Mutating a nanobody against Modifier of suppressor tRNAs

The target is Modifier of suppressor tRNAs, or possibly one domain of it: MVSIESFVNIKKSEGYKEVMPFVSGYTSLQLKVKDWVYSFHVNHDSKDVEYRVVTPYETKGFIIYNLNHVLVRDGKFFRVGE

The starting binder is a nanobody, numbered sequentially like the target: EVQLLESGGGEVQPGGSLRLSCAASGFTADYYVESWYRQAPGKQREWVSTINVDGSTSYAESVKGRFTISRDNAKNTLYLQMSSLRAEDTAVYYCAKKELTPDPSYFSPTVKTYWGQGTLVTVKP

Structure prediction before any mutation:
């Protein structure tokens, strides 16, 4: 439901910038706030969106949604049927 | 109290140029994002451009190559230089400052957004 282009534009509006992905076939976006590095990684084939954050204390990462199953309203993502 | 005041809007012929300004007062955040948005009558507000605290910029595809966002930190003022203006650029333009705070409880920084009142840009048909 949401294109990769639309997702990228929303994240760019939030201050994220596109960075070289670790693996081809992904689009990666990064935002640094103090010592915290936030990133999103979109798989072109599956449309899964992985969130990652690197903090002074830990690194977290997990898939938070799939672009085929969300809508965008006012720059926010909502799952279809919610 | 944070205040944002846009100026520089007006009426212009197609192909013309305008520079919008957004003067800020009371804003003291160390980490923030500054943006321009626009809203045409009867339409949803649309992102135009963003500049990060490190100076990196991003643009909506519809304005890329025609608009330039910039900032003067000494004057606490955000700018949007618009050129090659078209009728579809007619809108009220808003500046926004988004204060960013790292947040250990969430998957993104906490965001506090301040908006200006808007300045009208009209591009004659």
């Amino acid at each position: 439901m949401v294109s990769i282009e639309s997702f990228v534009n929303i994240k760019k509006s939030e201050g994220y910038k596109e960075v070289m992905p670790f693996v081809s076939g992904y689009t990666s976006l990064q935002l640094k706030v103090k010592d915290w590095v936030y990133s999103f990684h979109v798989n072109h084939d599956s449309k899964d969106v992985e969130y990652r954050v690197v903090t002074p204390y830990e690194t977290k990462g997990f898939i938070i949604y799939n672009l085929n199953h969300v809508l965008v309203r006012d720059g926010k993502f909502f799952r279809v049927g919610e | 109290e944070v205040q944002l005041l846009e100026s520089g809007g007006g009426e212009v012929q197609p192909g013309g140029s305008l520079r919008l300004s957004c003067a800020a007062s009371g804003f003291t955040a160390d980490y923030y994002v500054e943006s321009w948005y626009r809203q045409a009558p009867g339409k949803q507000r649309e992102w135009v451009s963003t500049i990060n605290v490190d100076g990196s910029t991003s643009y909506a595809e519809s304005v890329k190559g025609r608009f330039t966002i910039s900032r003067d930190n000494a004057k606490n003022t955000l700018y949007l230089q618009m050129s090659s203006l078209r009728a579809e650029d007619t809108a009220v333009y808003y500046c926004a400052k988004k204060e960013l705070t790292p947040d250990p409880s969430y998957f993104s920084p906490t965001v506090k957004t301040y908006w200006g009142q808007g300045t009208l840009v009209t591009v004659k048909p």

All structures and binding outcomes here are computed predictions, and none has been measured.

The first step pairs two binder mutations in CDR3, P102V and S105G. P102 rests against target V33, K34 and W36, while S105 has no lasting contact. My prediction is that the pair strengthens binding, making this design the incumbent, the base for further mutations. V102 keeps target V33 and W36 and G105 stays free, although binder D103 loses its backbone hydrogen bond to target Y38. Better packing or a more flexible loop may help, but neither mutation can be credited alone.

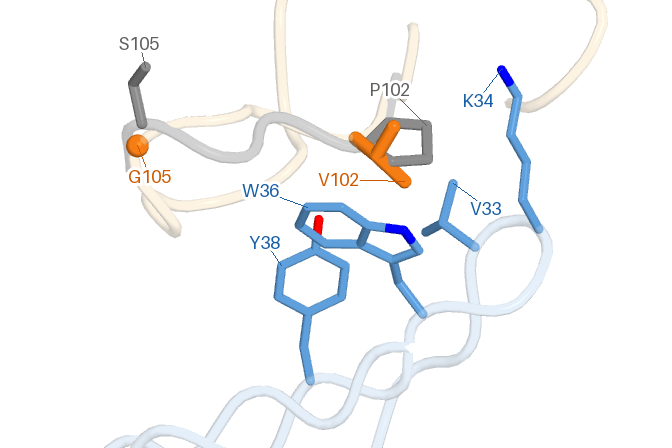
P102V and S105G, with old side chains in gray, new ones in orange, and target V33, K34, W36 and Y38 in blue. In every panel, a dashed line is a polar contact in that particular model; the text follows the consensus of the predictions, so the two can differ.

Next come S35R in CDR1 and S108G in CDR3. S35 hydrogen-bonds to the backbone of target S13, and S108 grazes target Y51. For this binder, the pair is predicted to hinder binding severely and is dropped. No reliable bound structure emerges, so contacts cannot show which mutation is responsible.

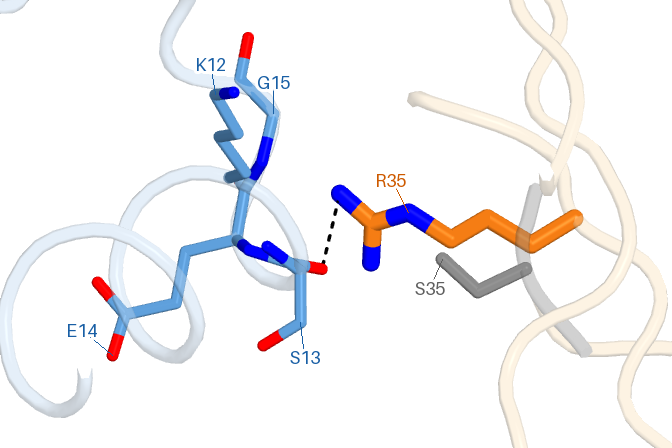
S35R beside target K12, S13, E14 and G15.

V102Y replaces the valine lying against target V33, K34 and W36. As long as it is included, the binder is expected to underperform the incumbent, so valine stays. Tyrosine keeps target W36 and reaches Y38 but leaves V33 and K34, suggesting that a compact side chain fits this patch better.

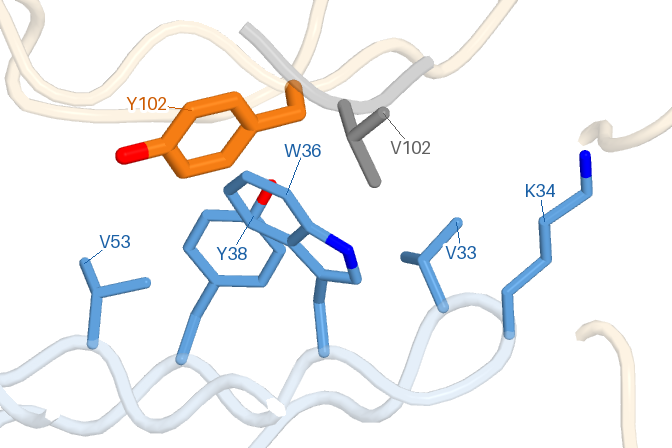
V102Y beside target V33, K34, W36 and Y38.

Y106M changes a CDR3 tyrosine that only brushes target Y51. My computed guess is that it leaves binding about unchanged, and the incumbent stands. Methionine finds no steady partner, so the ring probably contributes little in this pose.

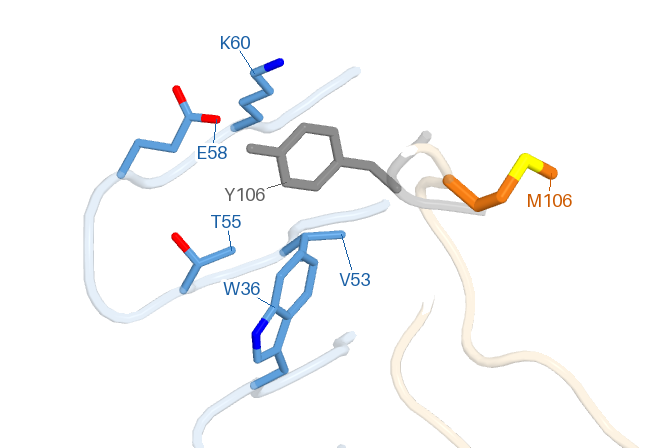
Y106M with target W36, V53 and K60.

P104F and P109M replace two CDR3 prolines. P104 skims target W36, while P109 sits against target V33 and Y38. Here the pair greatly hinders modelled binding, and both prolines stay. The variant cannot be placed on the target with confidence. One or both rigid rings may help hold the loop in shape.

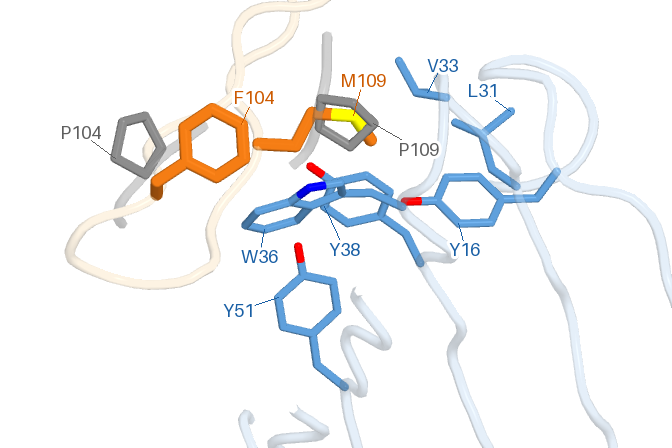
P104F and P109M with target V33, W36, Y38 and Y51.

Y106R puts a positive charge where tyrosine lightly meets target Y51. With it included, the binder is predicted to track the incumbent closely, and tyrosine is retained. Arginine grazes target W36 and binder F107 gains contact with target K60, apparently to little net effect.

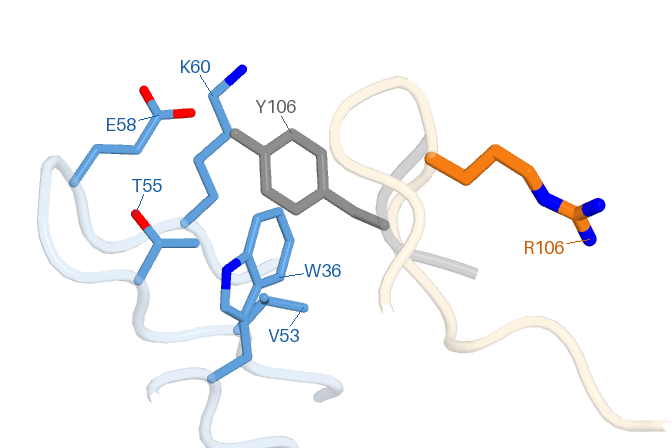
Y106R with target W36, E58 and K60.

The next step combines K98I and Y106T in CDR3. K98 hydrogen-bonds to the backbone of target S13, and Y106 brushes target Y51. I expect the pair to weaken binding, so it is set aside. I98 scarcely reaches target S13, and T106 has no stable contact. Since position 106 has tolerated other changes, the likelier cause is that isoleucine's side chain cannot donate a hydrogen bond.

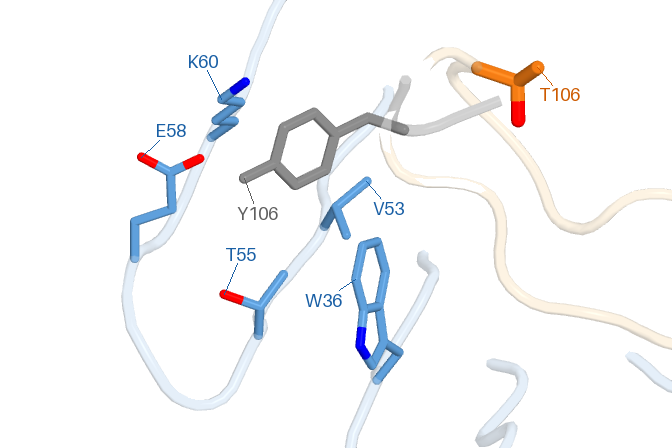
Y106T with target W36, V53 and K60.

S35F puts an aromatic ring in place of the serine bonded to the backbone of target S13. For this binder, it sharply hinders predicted binding and is discarded. No dependable pose is found, as with the variant carrying arginine here. The position probably has room only for a small side chain.

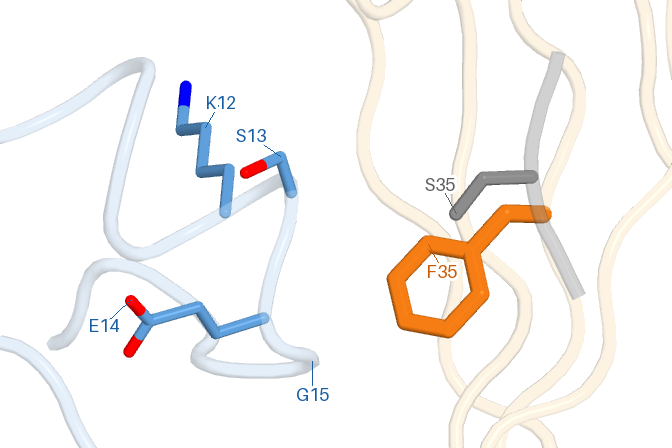
S35F beside target K12, S13, E14 and G15.

Y31L in CDR1 arrives with Y106W. Y31 lies against target V33 and K34, while Y106 skims target Y51. As long as both are present, the binder is expected to trail the incumbent, which stays. L31 holds only target K34, W106 finds no steady partner, and binder T50 loses its hydrogen bond to the backbone of target S13. Reduced coverage at position 31 may contribute.

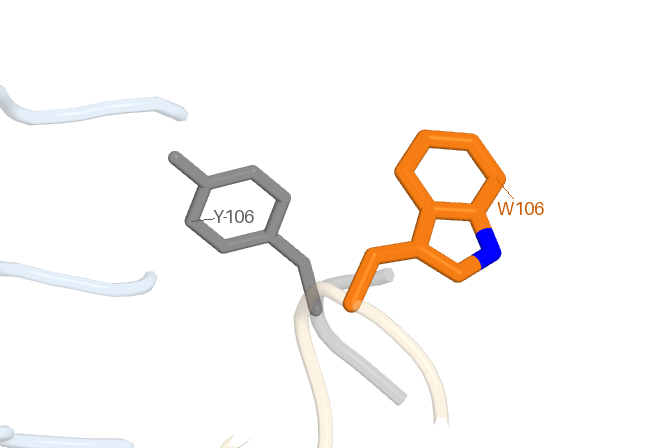
Y106W, with the old binder laid onto the new pose.

Y31W and V102K alter two residues that share target V33 and K34, with V102 also touching target W36. My prediction is that they weaken binding, and neither is kept. W31 spans all three target residues, but K102 only grazes W36. Binder L100 also loses target V33, and binder F107 loses its backbone hydrogen bond to target Y51. Lysine may suit this largely nonpolar patch poorly, though the bulkier tryptophan could also disturb the loop.

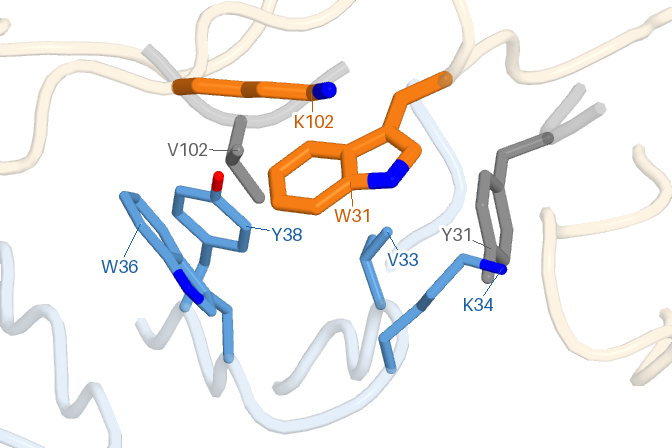
Y31W and V102K beside target V33, K34, W36 and Y38.

S108G now comes alone, removing a side chain that just reaches target Y51. For this binder, it helps predicted binding and enters the incumbent. G108 takes over from binder F107 in making a backbone hydrogen bond to target Y51. Binder D103 regains its bond to target Y38, while binder T50 adds packing and K98 a hydrogen bond at target S13. Glycine plausibly lets the loop settle closer. This also points to S35R as the trouble in the earlier pairing.

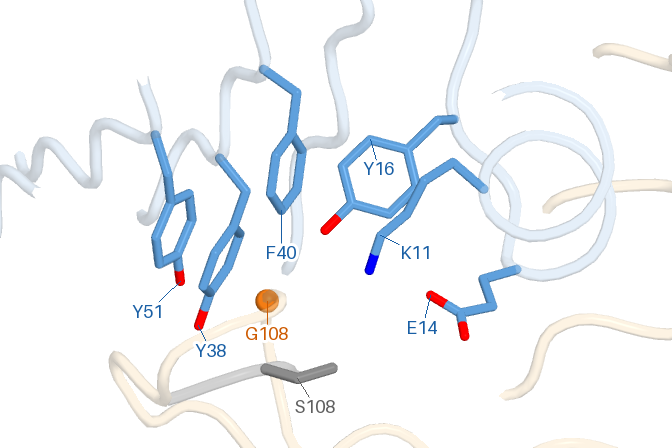
S108G with target Y38, F40 and Y51.

L100F enlarges a CDR3 leucine resting on target V33. With it included, the binder is expected to underperform the incumbent, so leucine remains. Phenylalanine touches target E14, L31 and V33, and binder Y31 and V102 gain hydrogen bonds. However, binder D103 loses its bond to target Y38, Y31 leaves target K34, P104 leaves target W36, and binder K64 nears the like-charged target K12. The ring seems to gain contacts at its neighbors' expense.

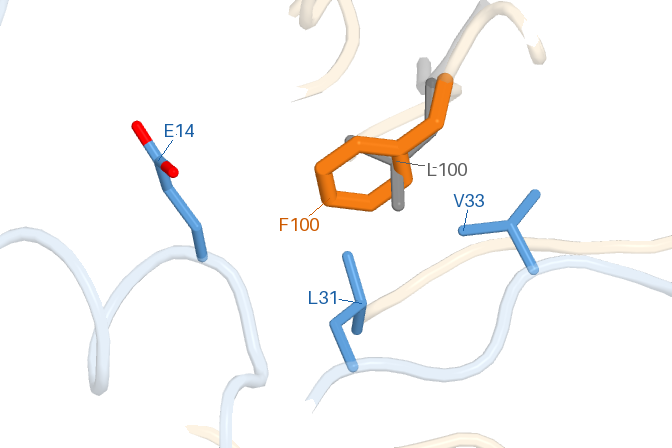
L100F beside target E14, L31 and V33.

Y106E and V111I follow in CDR3, where Y106 now lies against target I63 and V111 against target E14. I expect the pair to strengthen binding, and both join the incumbent. Each keeps its position's contact, and E106 adds a salt bridge to target R79. That charge pairing is the likeliest explanation, although a contribution from I111 cannot be excluded.

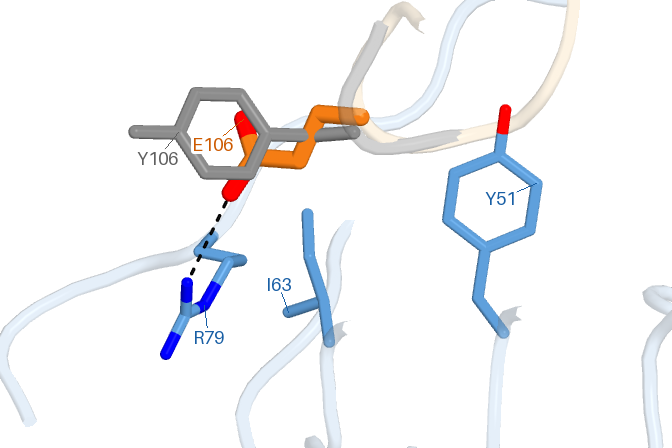
Y106E with target Y51, I63 and R79.

G108S restores serine where glycine's backbone hydrogen-bonds to target Y51. In this binder, it is predicted to hinder binding greatly, so glycine stays. Serine loses that bond and only skims target Y38 and Y51. Despite some new packing elsewhere, binder S35 and T50 lose their bonds to target S13, and D103 its bond to target Y38. Even a small side chain here appears to unseat the wider interface.

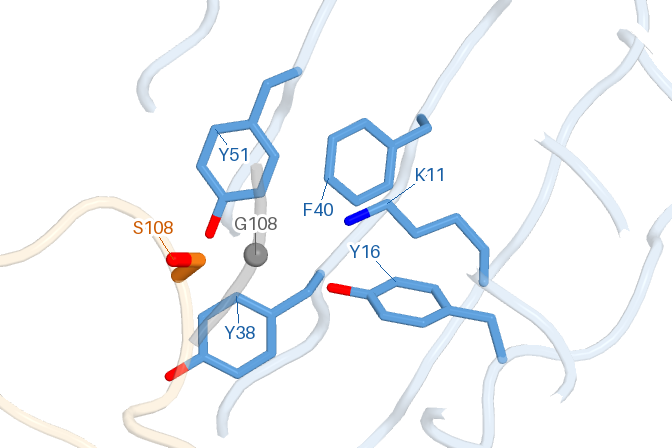
G108S with target Y38, F40 and Y51.

P104W and G108W introduce two tryptophans. P104 rests on target W36, and both old residues make backbone hydrogen bonds to target Y51. As long as the pair is included, predicted binding falls far below the incumbent's, and it is rejected. W104 contacts target W36 and Y57, and W108 contacts target F40, Y51 and I64. Both backbone bonds vanish, as does binder D103's, suggesting that added bulk cannot replace a closely fitted backbone.

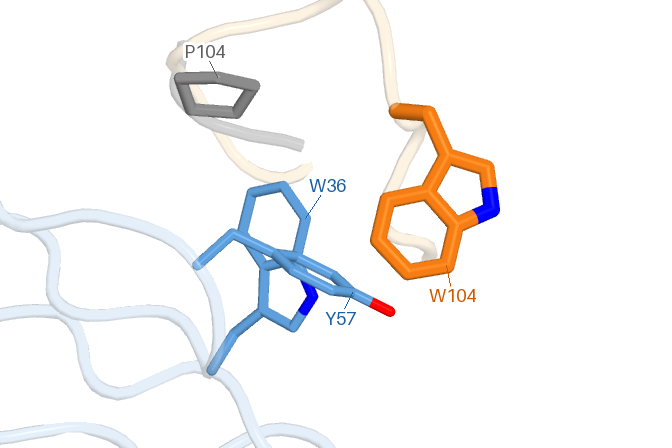
P104W with target W36 and Y57, the old binder laid onto the new pose.

T50S and S58R change CDR2. T50 lies against target S13 and hydrogen-bonds to its backbone, while S58 bonds to the backbone of target K12. My prediction is that the pair weakens binding drastically, and the incumbent holds. There is no trustworthy pose to explain why. Arginine near target K12 could bring crowding or repulsion, and threonine's lost methyl group may also matter.

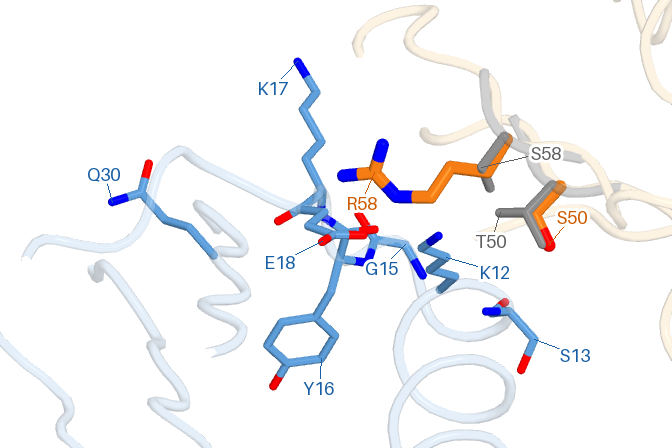
T50S and S58R with target K12, S13 and K17, the variant laid onto the earlier design's pose.

G105L adds a side chain where glycine lightly touches target Y51 and I63. For this binder, it hinders modelled binding and is not adopted. Leucine finds no lasting partner. Binder S58 and L100 gain packing, but binder V33 leaves target E14, and target S13 loses S35's hydrogen bond and T50's packing. Glycine may permit a loop shape that leucine resists.

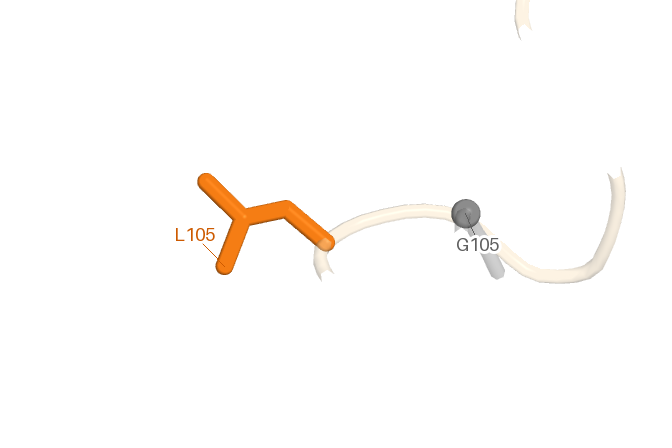
G105L, with the old binder laid onto the new pose.

The best design carries P102V, S105G, Y106E, S108G and V111I. It is predicted to bind far better than the starting nanobody, with a confidently modelled interface.

Its sequence is: EVQLLESGGGEVQPGGSLRLSCAASGFTADYYVESWYRQAPGKQREWVSTINVDGSTSYAESVKGRFTISRDNAKNTLYLQMSSLRAEDTAVYYCAKKELTVDPGEFGPTIKTYWGQGTLVTVKP

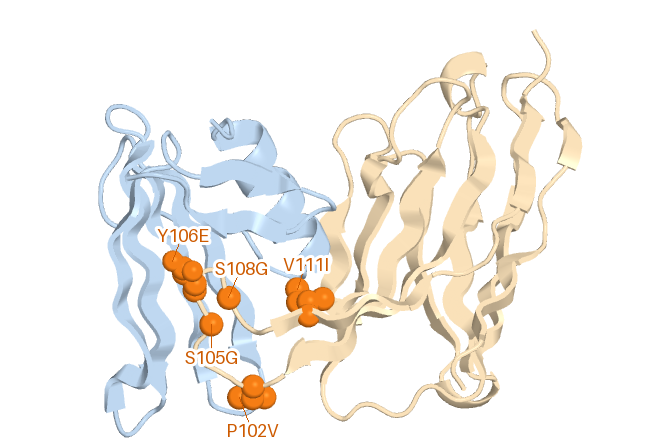
The final complex, with the target pale blue, the binder pale orange and side chains that differ from the start as orange spheres.

The predictions favor a binder that surrounds target K12 and S13 with hydrogen bonds, using small hydroxyl residues at binder positions 35, 50 and 58, along with Y37 and K98. They also favor a CDR3 whose backbone reaches target Y38 and Y51, with glycine at 108, probably glycine at 105, and prolines retained at 104 and 109. Binder Y31 covers target V33 and K34, compact V102 meets target W36, and aromatic F107 nestles among target Y65, V70, F77 and F78. Acidic binder residues D54 and E106 pair with target K17 and R79. The changes to avoid are added bulk at binder positions 35, 100, 102, 105 and 108, and mutations that trade these hydrogen bonds for extra packing.